Designing an antibody against ABC-three component system middle component 6

The starting design is an antibody Fv, a pair of heavy and light variable domains, whose loops sit across a helix and nearby strands of ABC-three component system middle component 6 from Leptospira meyeri. Every structure and binding outcome here comes from a prediction model, with nothing measured.

Target: MIMPSKVIKPKDSLVNIGHSIIQILITESRSIDELLEILQNGSLSIDLEKLYLTLNFLFQIDLIEIEDETQKIILKQPQI

Starting design: VH: QVQLVQSGAEVKKPGSSVKVSCKASGGTLDDYEVSWVRQAPGQGLEWMGGIFPIVGVANYAQKFQGRVTITADESTSTAYMELSSLRSEDTAVYYCARLVPPGPFIPGYLGVWGQGTLVTVSS VL: AIRMTQSPSSVSASVGDRVTITCRASQGIGRFLAWYQQKPGRAPKLLISTASTLQSGVPSRFSGGGSGRGFTLTISSLQLEDFATYYCQQVITRRYTFGQGTKVEIK

Folding the sequences together gives this model.
Amino acid sequence: MIMPSKVIKPKDSLVNIGHSIIQILITESRSIDELLEILQNGSLSIDLEKLYLTLNFLFQIDLIEIEDETQKIILKQPQI
Amino acid sequence: QVQLVQSGAEVKKPGSSVKVSCKASGGTLDDYEVSWVRQAPGQGLEWMGGIFPIVGVANYAQKFQGRVTITADESTSTAYMELSSLRSEDTAVYYCARLVPPGPFIPGYLGVWGQGTLVTVSS
Amino acid sequence: AIRMTQSPSSVSASVGDRVTITCRASQGIGRFLAWYQQKPGRAPKLLISTASTLQSGVPSRFSGGGSGRGFTLTISSLQLEDFATYYCQQVITRRYTFGQGTKVEIK
Repeated sequence: MIMPSKVIKPKDSLVNIGHSIIQILITESRSIDELLEILQNGSLSIDLEKLYLTLNFLFQIDLIEIEDETQKIILKQPQI
Repeated sequence: QVQLVQSGAEVKKPGSSVKVSCKASGGTLDDYEVSWVRQAPGQGLEWMGGIFPIVGVANYAQKFQGRVTITADESTSTAYMELSSLRSEDTAVYYCARLVPPGPFIPGYLGVWGQGTLVTVSS
Repeated sequence: AIRMTQSPSSVSASVGDRVTITCRASQGIGRFLAWYQQKPGRAPKLLISTASTLQSGVPSRFSGGGSGRGFTLTISSLQLEDFATYYCQQVITRRYTFGQGTKVEIK
């Protein structure tokens, strides 16, 4: 019998992925597809669901926004 | 699939506080934002705030800033909403809701809802 | 805060009717809009995300459209189970807001 994996606590994974996304966005805004490709080339174990969850987190703590016309993810400028 | 089960109905006096719980079963809250939305009788939906349980970071609607506290206990997959200084206009059904993956859910699309908790504020 | 205004506030319709509900935003919100259905005594149900993407299990008679400030929800052939209240929600800002709702009633 295979033990269930639902006990895994992904706190560090969310924070680590978030940090990596911020480092990418410092240099240039990116689409979701570009972010996924860059993160996967960096050997992160990430799928699209995890990327969306991490982006939702960054959005809610006011670190990113989404450009309406291009659908690119933009790092927000520090405002205070 | 995940279900959100909320605590039971409450009757409160003006000036008191209420704390409503929202427990995930059949899944986890870890990475998912949990939102609180209320609905006064015969009225529309009103977003109150939300939390990311894994890091404990909450965000509040401006209307409720200072009166609402949203918390979570990661170990029990339970989120809480406490509303203080209750008034009669706070009589409402209070819902918790969670993001539904997978999909383009950078914004908070609320796909899994609790059953609601009626809070009645009367003297 | 971004205000979301729905019209009409209510509509009386018969089974088989085509029903269109509109939602207008006080500023541009791109396509970051959701539609919810709520029946009395029940929690809301997400129907449409990103203005036009039907959620799994939502009948194809439901469709959404629009971008920027103006959005529509259309039910192409109203069924008995579609009598409910419908809400739009903007999600472009981290402080979400709902429209006031549109009640679809049996004529």

Numbering is sequential along each chain. Antibody residues are marked heavy or light, and unmarked residues are the target's.

Heavy CDR-H1 and CDR-H2 cover the helix face bearing Leu53, Asn56, Phe57 and Gln60. In CDR-H3, heavy Ile106 rests in a hydrophobic patch formed by Ile32, Tyr52, Leu55 and Ile66. The light chain reaches Phe59, Asp62 and Asp68. Each candidate is built from the incumbent, the best design so far, and compared with it.

Candidate 1 changes heavy Phe52 to Arg and light Ile92 to Leu. The phenylalanine, in CDR-H2, lies against Asn56, Phe57 and Gln60, while the isoleucine, in CDR-L3, only grazes Phe59. The pair ranks lower, and the model cannot place the antibody with confidence. A charge beside the target's Phe57 is the likelier problem, though the changes are not separated.

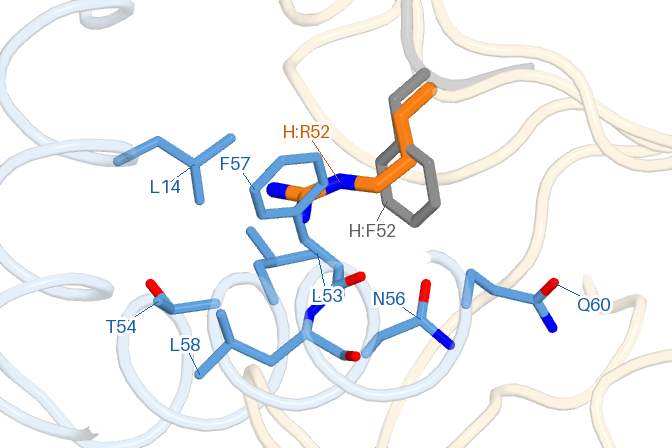
Heavy Phe52 to Arg, laid onto the earlier pose near target Asn56, Phe57 and Gln60, with the old side chain gray, the new one orange and the target's residues blue. Each close-up shows one of several predicted models, with close polar atoms joined by dashes; a bond that most other predictions lack is treated as absent in the text.

Candidate 2 changes heavy Asp30 to Leu, at a CDR-H1 position with no consistent target contact. The calculation disfavors it and finds no reliable binding geometry. The contacts do not explain why.

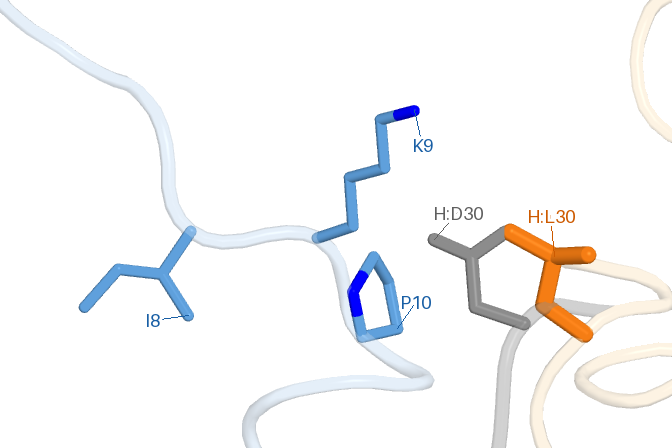
Heavy Asp30 to Leu, with target Ile8, Lys9 and Pro10.

Candidate 3 changes heavy Phe52 to Ala and heavy Pro101 to Asn. The first covers the helix around Phe57; the second, in CDR-H3, makes no lasting contact. Together they are predicted to be harmful, leaving the pose uncertain. Alanine may be too short to cover the helix, and losing a proline may loosen the loop.

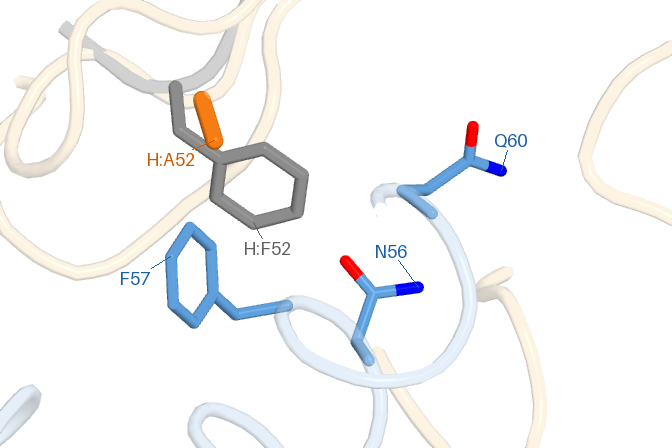
Heavy Phe52 to Ala, laid onto the earlier pose beside target Asn56, Phe57 and Gln60.

Candidate 4 changes heavy Pro104 to Arg in CDR-H3 and light Ile92 to Leu. The original residues brush Tyr52 and Phe59, respectively. The rank hardly moves, so the incumbent stays. The arginine hydrogen-bonds to Gln71, and the leucine still only skims Phe59. Heavy Leu99 now meets Asn56, but heavy Ile106 loses its backbone hydrogen bond to that residue, so gains and losses may cancel. The leucine's tolerance here adds to the suspicion of heavy Arg52 in candidate 1.

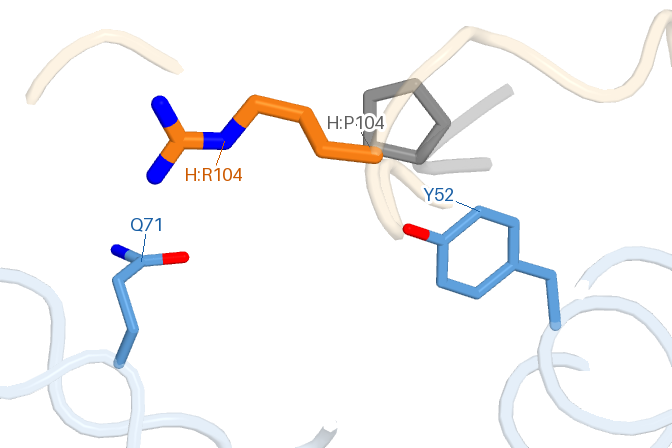
Heavy Pro104 to Arg, with target Tyr52 and Gln71.

Candidate 5 changes heavy Tyr32 to Ser and heavy Gly108 to Ser. The tyrosine, in CDR-H1, leans on Leu53, and the glycine, in CDR-H3, lies at the edge of Asn56. This candidate ranks lower, with no dependable pose. Removing the ring may uncover the target's leucine, or the loop may need glycine's backbone freedom.

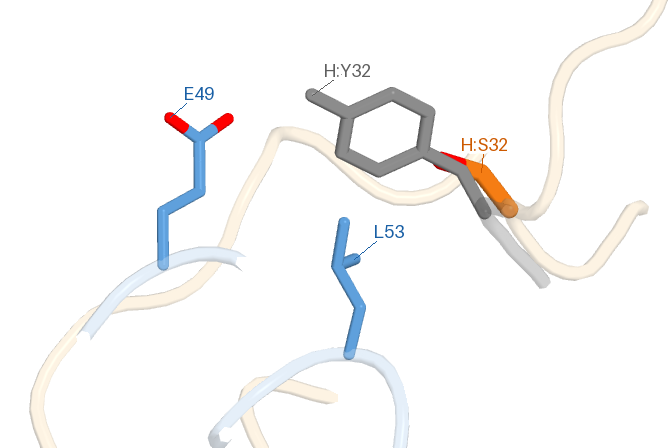
Heavy Tyr32 to Ser, with target Glu49 and Leu53.

Candidate 6 changes heavy Asp31 to Trp and light Arg94 to Leu. The aspartate, in CDR-H1, forms a salt bridge with Lys50 and touches Leu53. The arginine, in CDR-L3, pairs with Asp62 and lies along Phe59 and Gln60. The combination is disfavored, and no convincing complex emerges. Both salt bridges are given up and a bulky ring is added, so the cause is ambiguous.

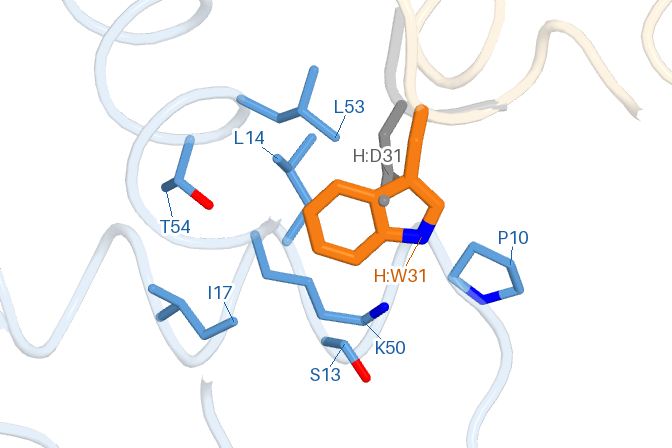
Heavy Asp31 to Trp, with target residues including Leu14, Lys50 and Leu53.

Candidate 7 changes only light Arg94 to Ile, replacing the partner of Asp62. On its own this is predicted to be harmful, and the placement becomes uncertain. Arginine offers both a long carbon stem for Phe59 and a positive tip for Asp62. Isoleucine probably lacks the reach as well as the charge, which could also account for candidate 6.

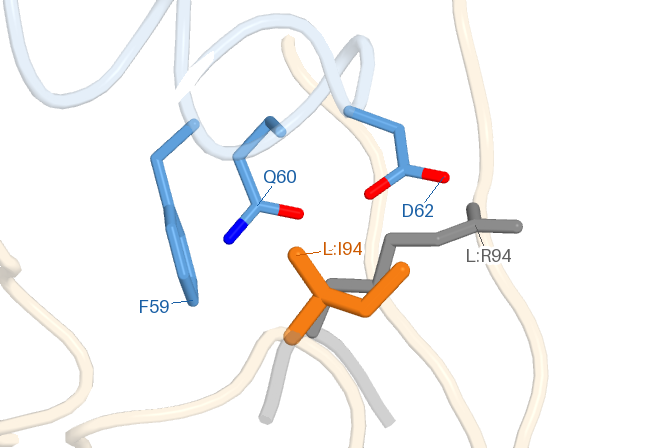
Light Arg94 to Ile, with target Phe59, Gln60 and Asp62.

Candidate 8 changes heavy Tyr32 to Asp and heavy Ile54 to Phe. The tyrosine contacts Leu53, while the isoleucine, in CDR-H2, contacts Pro10 and Lys11. The result ranks lower and has no trustworthy pose. Aspartate is a poor cover for leucine and would put negative charge near Glu49, but the larger phenylalanine could also crowd its neighbors.

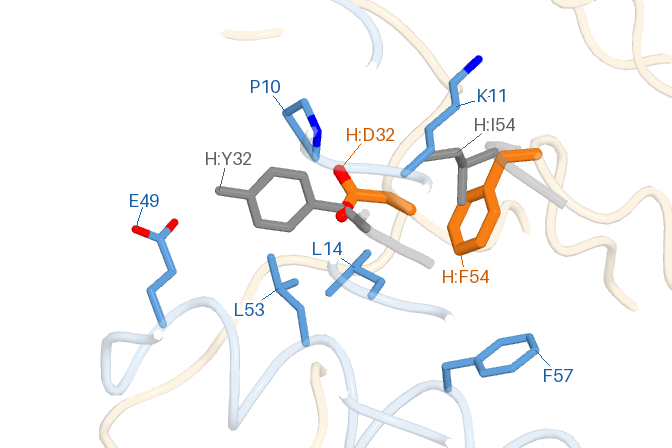
Heavy Ile54 to Phe and heavy Tyr32 to Asp, with target residues including Pro10, Lys11, Glu49 and Leu53.

Candidate 9 changes heavy Glu33 to Leu and heavy Pro104 to Gly. The glutamate, in CDR-H1, rests against Gln60, and the proline just reaches Tyr52. The calculation favors the pair, and both changes pass into a new incumbent. The new residues keep much the same contacts, but CDR-H3 rearranges. Heavy Ile106 loses its backbone hydrogen bond to Asn56, and heavy Phe105 now occupies the hydrophobic patch. Glycine may permit that shift, and leucine may be easier to bury than a charge, but neither is tested alone.

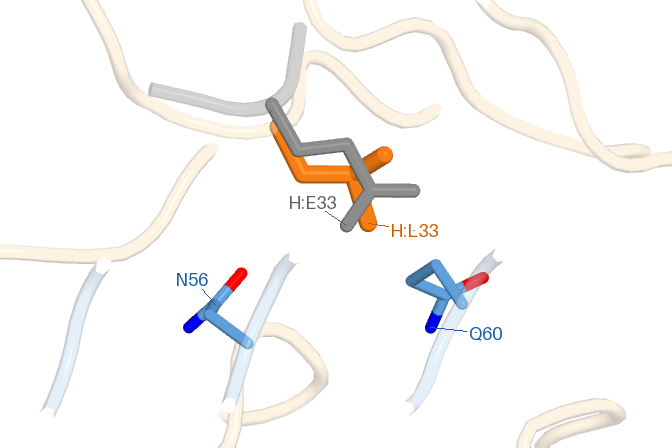
Heavy Glu33 to Leu, with target Asn56 and Gln60.

Candidate 10 changes light Val91 to Ile, at a CDR-L3 position in faint contact with Phe59. It is predicted to be harmless but no improvement, and is not kept. The isoleucine finds no steady partner, suggesting a peripheral position. Elsewhere, new contacts with Glu49 and Ile66 come with losses at Tyr52, Leu53 and Gln60.

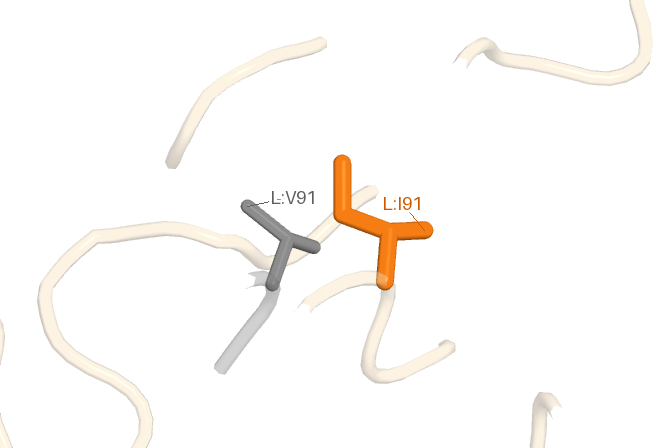
Light Val91 to Ile, with no target residue close enough to be drawn.

Candidate 11 changes heavy Phe105 to Gln and light Arg94 to Ile. The phenylalanine sits among Ile32, Tyr52, Leu55, Ile66 and Ile73. The arginine holds Asp62 and hydrogen-bonds to the backbone of Gln60. The candidate ranks lower, without a settled pose. A polar amide should suit the patch poorly, but the light-chain change was already disfavored alone and may be explanation enough.

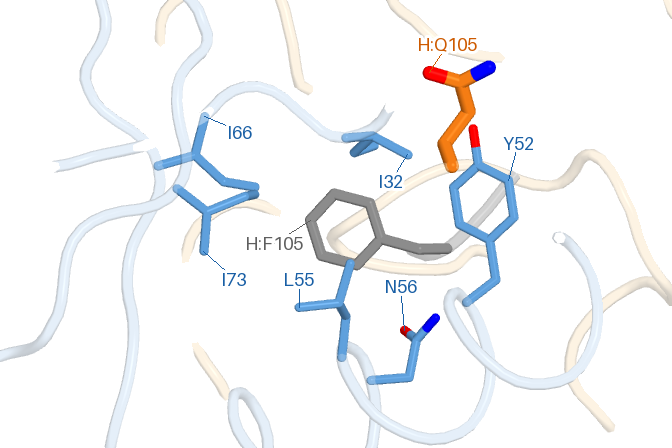
Heavy Phe105 to Gln, with target residues including Ile32, Tyr52, Leu55 and Ile66.

Candidate 12 changes heavy Ile106 to Pro. In the incumbent, this isoleucine only brushes Asn56 and Ile66. The candidate ranks far higher and becomes the incumbent. Proline packs against Phe59 and Ile66, the backbone of heavy Gly104 hydrogen-bonds to Asn56, and heavy Phe105 adds contact with Asn56. Heavy Phe52 trades Asn56 and Gln60 for Leu14. Because proline restricts the backbone, it probably holds CDR-H3 in a shape that fits the patch, while its own ring supplies nonpolar surface.

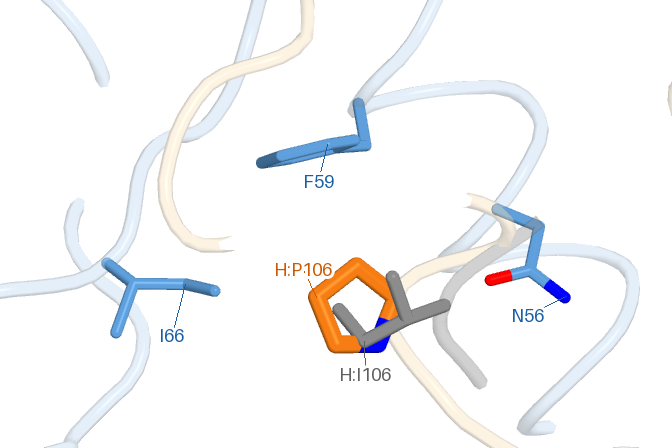
Heavy Ile106 to Pro, with target Asn56, Phe59 and Ile66.

Candidate 13 changes heavy Phe105 to Asn and light Tyr96 to Ile. The phenylalanine's surroundings now also include Asn56, Phe59 and Ile64. The tyrosine, in CDR-L3, touches Phe59 and hydrogen-bonds to Gln60. The calculation strongly disfavors the pair. The antibody shifts, the asparagine has no stable contact, and the isoleucine scarcely reaches Gln60. The heavy Gly104 bond to Asn56 disappears, and new contacts at Gln60 and Asp68 do not compensate. Emptying the hydrophobic patch is probably the main cost, although losing the tyrosine may contribute.

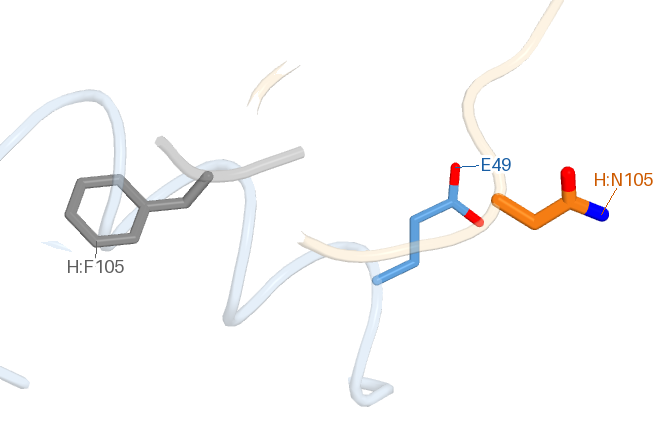
Heavy Phe105 to Asn, with the old binder laid onto the new pose and target Glu49 drawn.

Candidate 14 changes heavy Asp31 to Tyr and heavy Phe52 to Met. At this stage the aspartate touches Leu53, and the phenylalanine touches Leu14 and Phe57. The pair is predicted to be helpful, and both changes are carried forward. Tyrosine spans Leu14 and Leu53, while methionine lies along Asn56, Phe57 and Gln60. That glutamine gains hydrogen bonds to the backbones of heavy Gly50 and heavy Val57, while losing contact with heavy Leu33, heavy Pro107 and light Arg94. Tyrosine plausibly covers the leucines better, and flexible methionine keeps the uncharged bulk that arginine and alanine did not offer. The credit cannot be divided.

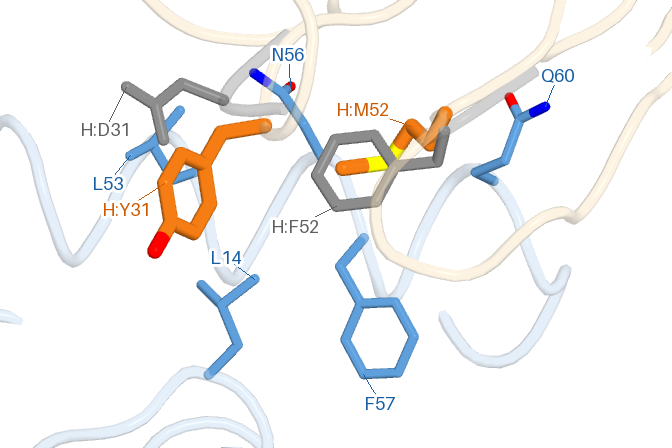
Heavy Phe52 to Met and heavy Asp31 to Tyr, with target Leu14, Leu53, Asn56, Phe57 and Gln60.

Candidate 15 changes heavy Gly50 to Asn and light Tyr96 to Trp. The glycine, in CDR-H2, bonds to Gln60 through its backbone, and the tyrosine rests on Phe59. It ranks about level with the incumbent, which is retained. Asparagine also hydrogen-bonds to Gln60, and heavy Leu33 regains contact there, but tryptophan only grazes Phe59. This looks like an even exchange.

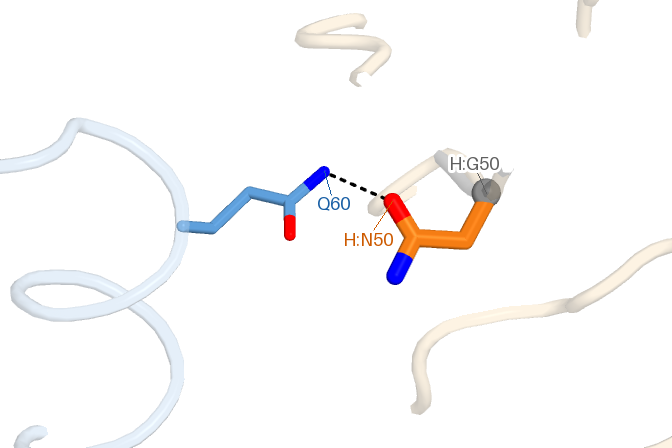
Heavy Gly50 to Asn, with target Gln60.

The best design overall is candidate 14, which ranks far higher than the start and has a confidently predicted interface. All its changes are in the heavy chain: Asp31 to Tyr, Glu33 to Leu, Phe52 to Met, Pro104 to Gly and Ile106 to Pro.

Final design: VH: QVQLVQSGAEVKKPGSSVKVSCKASGGTLDYYLVSWVRQAPGQGLEWMGGIMPIVGVANYAQKFQGRVTITADESTSTAYMELSSLRSEDTAVYYCARLVPPGGFPPGYLGVWGQGTLVTVSS VL: AIRMTQSPSSVSASVGDRVTITCRASQGIGRFLAWYQQKPGRAPKLLISTASTLQSGVPSRFSGGGSGRGFTLTISSLQLEDFATYYCQQVITRRYTFGQGTKVEIK

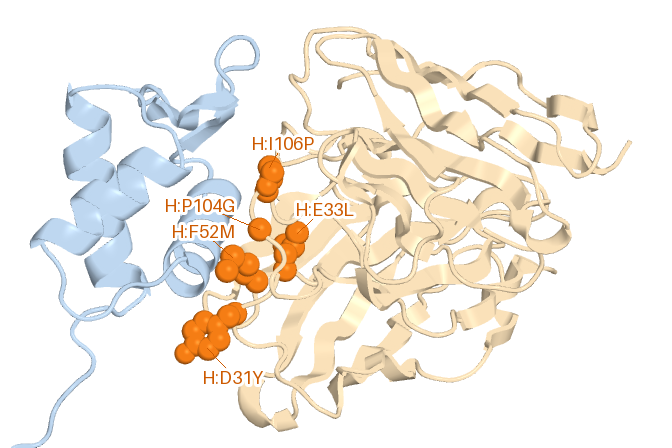
The whole final complex, with the target pale blue, the binder pale orange and the side chains that differ from the start shown as orange spheres.

Against this target, the predictions favor an aromatic ring, here heavy Phe105, in the patch around Ile32, Tyr52, Leu55, Ile64, Ile66 and Ile73. They favor proline beside it at heavy 106, against Phe59 and Ile66. Along the helix, they favor sizable uncharged side chains: tyrosines at heavy 31 and 32 over Leu53, with the first reaching Leu14, and methionine at heavy 52 against Phe57. In the modelled complex, hydrogen bonds tie Asn56 to the heavy Gly104 backbone and Gln60 to CDR-H2, including heavy Asn59, while light Arg94 supplies a positive partner for Asp62.

The changes to avoid on single-change evidence are isoleucine at light 94 and, for unexplained reasons, leucine at heavy 30. On the weaker evidence of paired changes, the predictions also disfavor small or charged residues at heavy 32 and 52, and polar amides at heavy 105.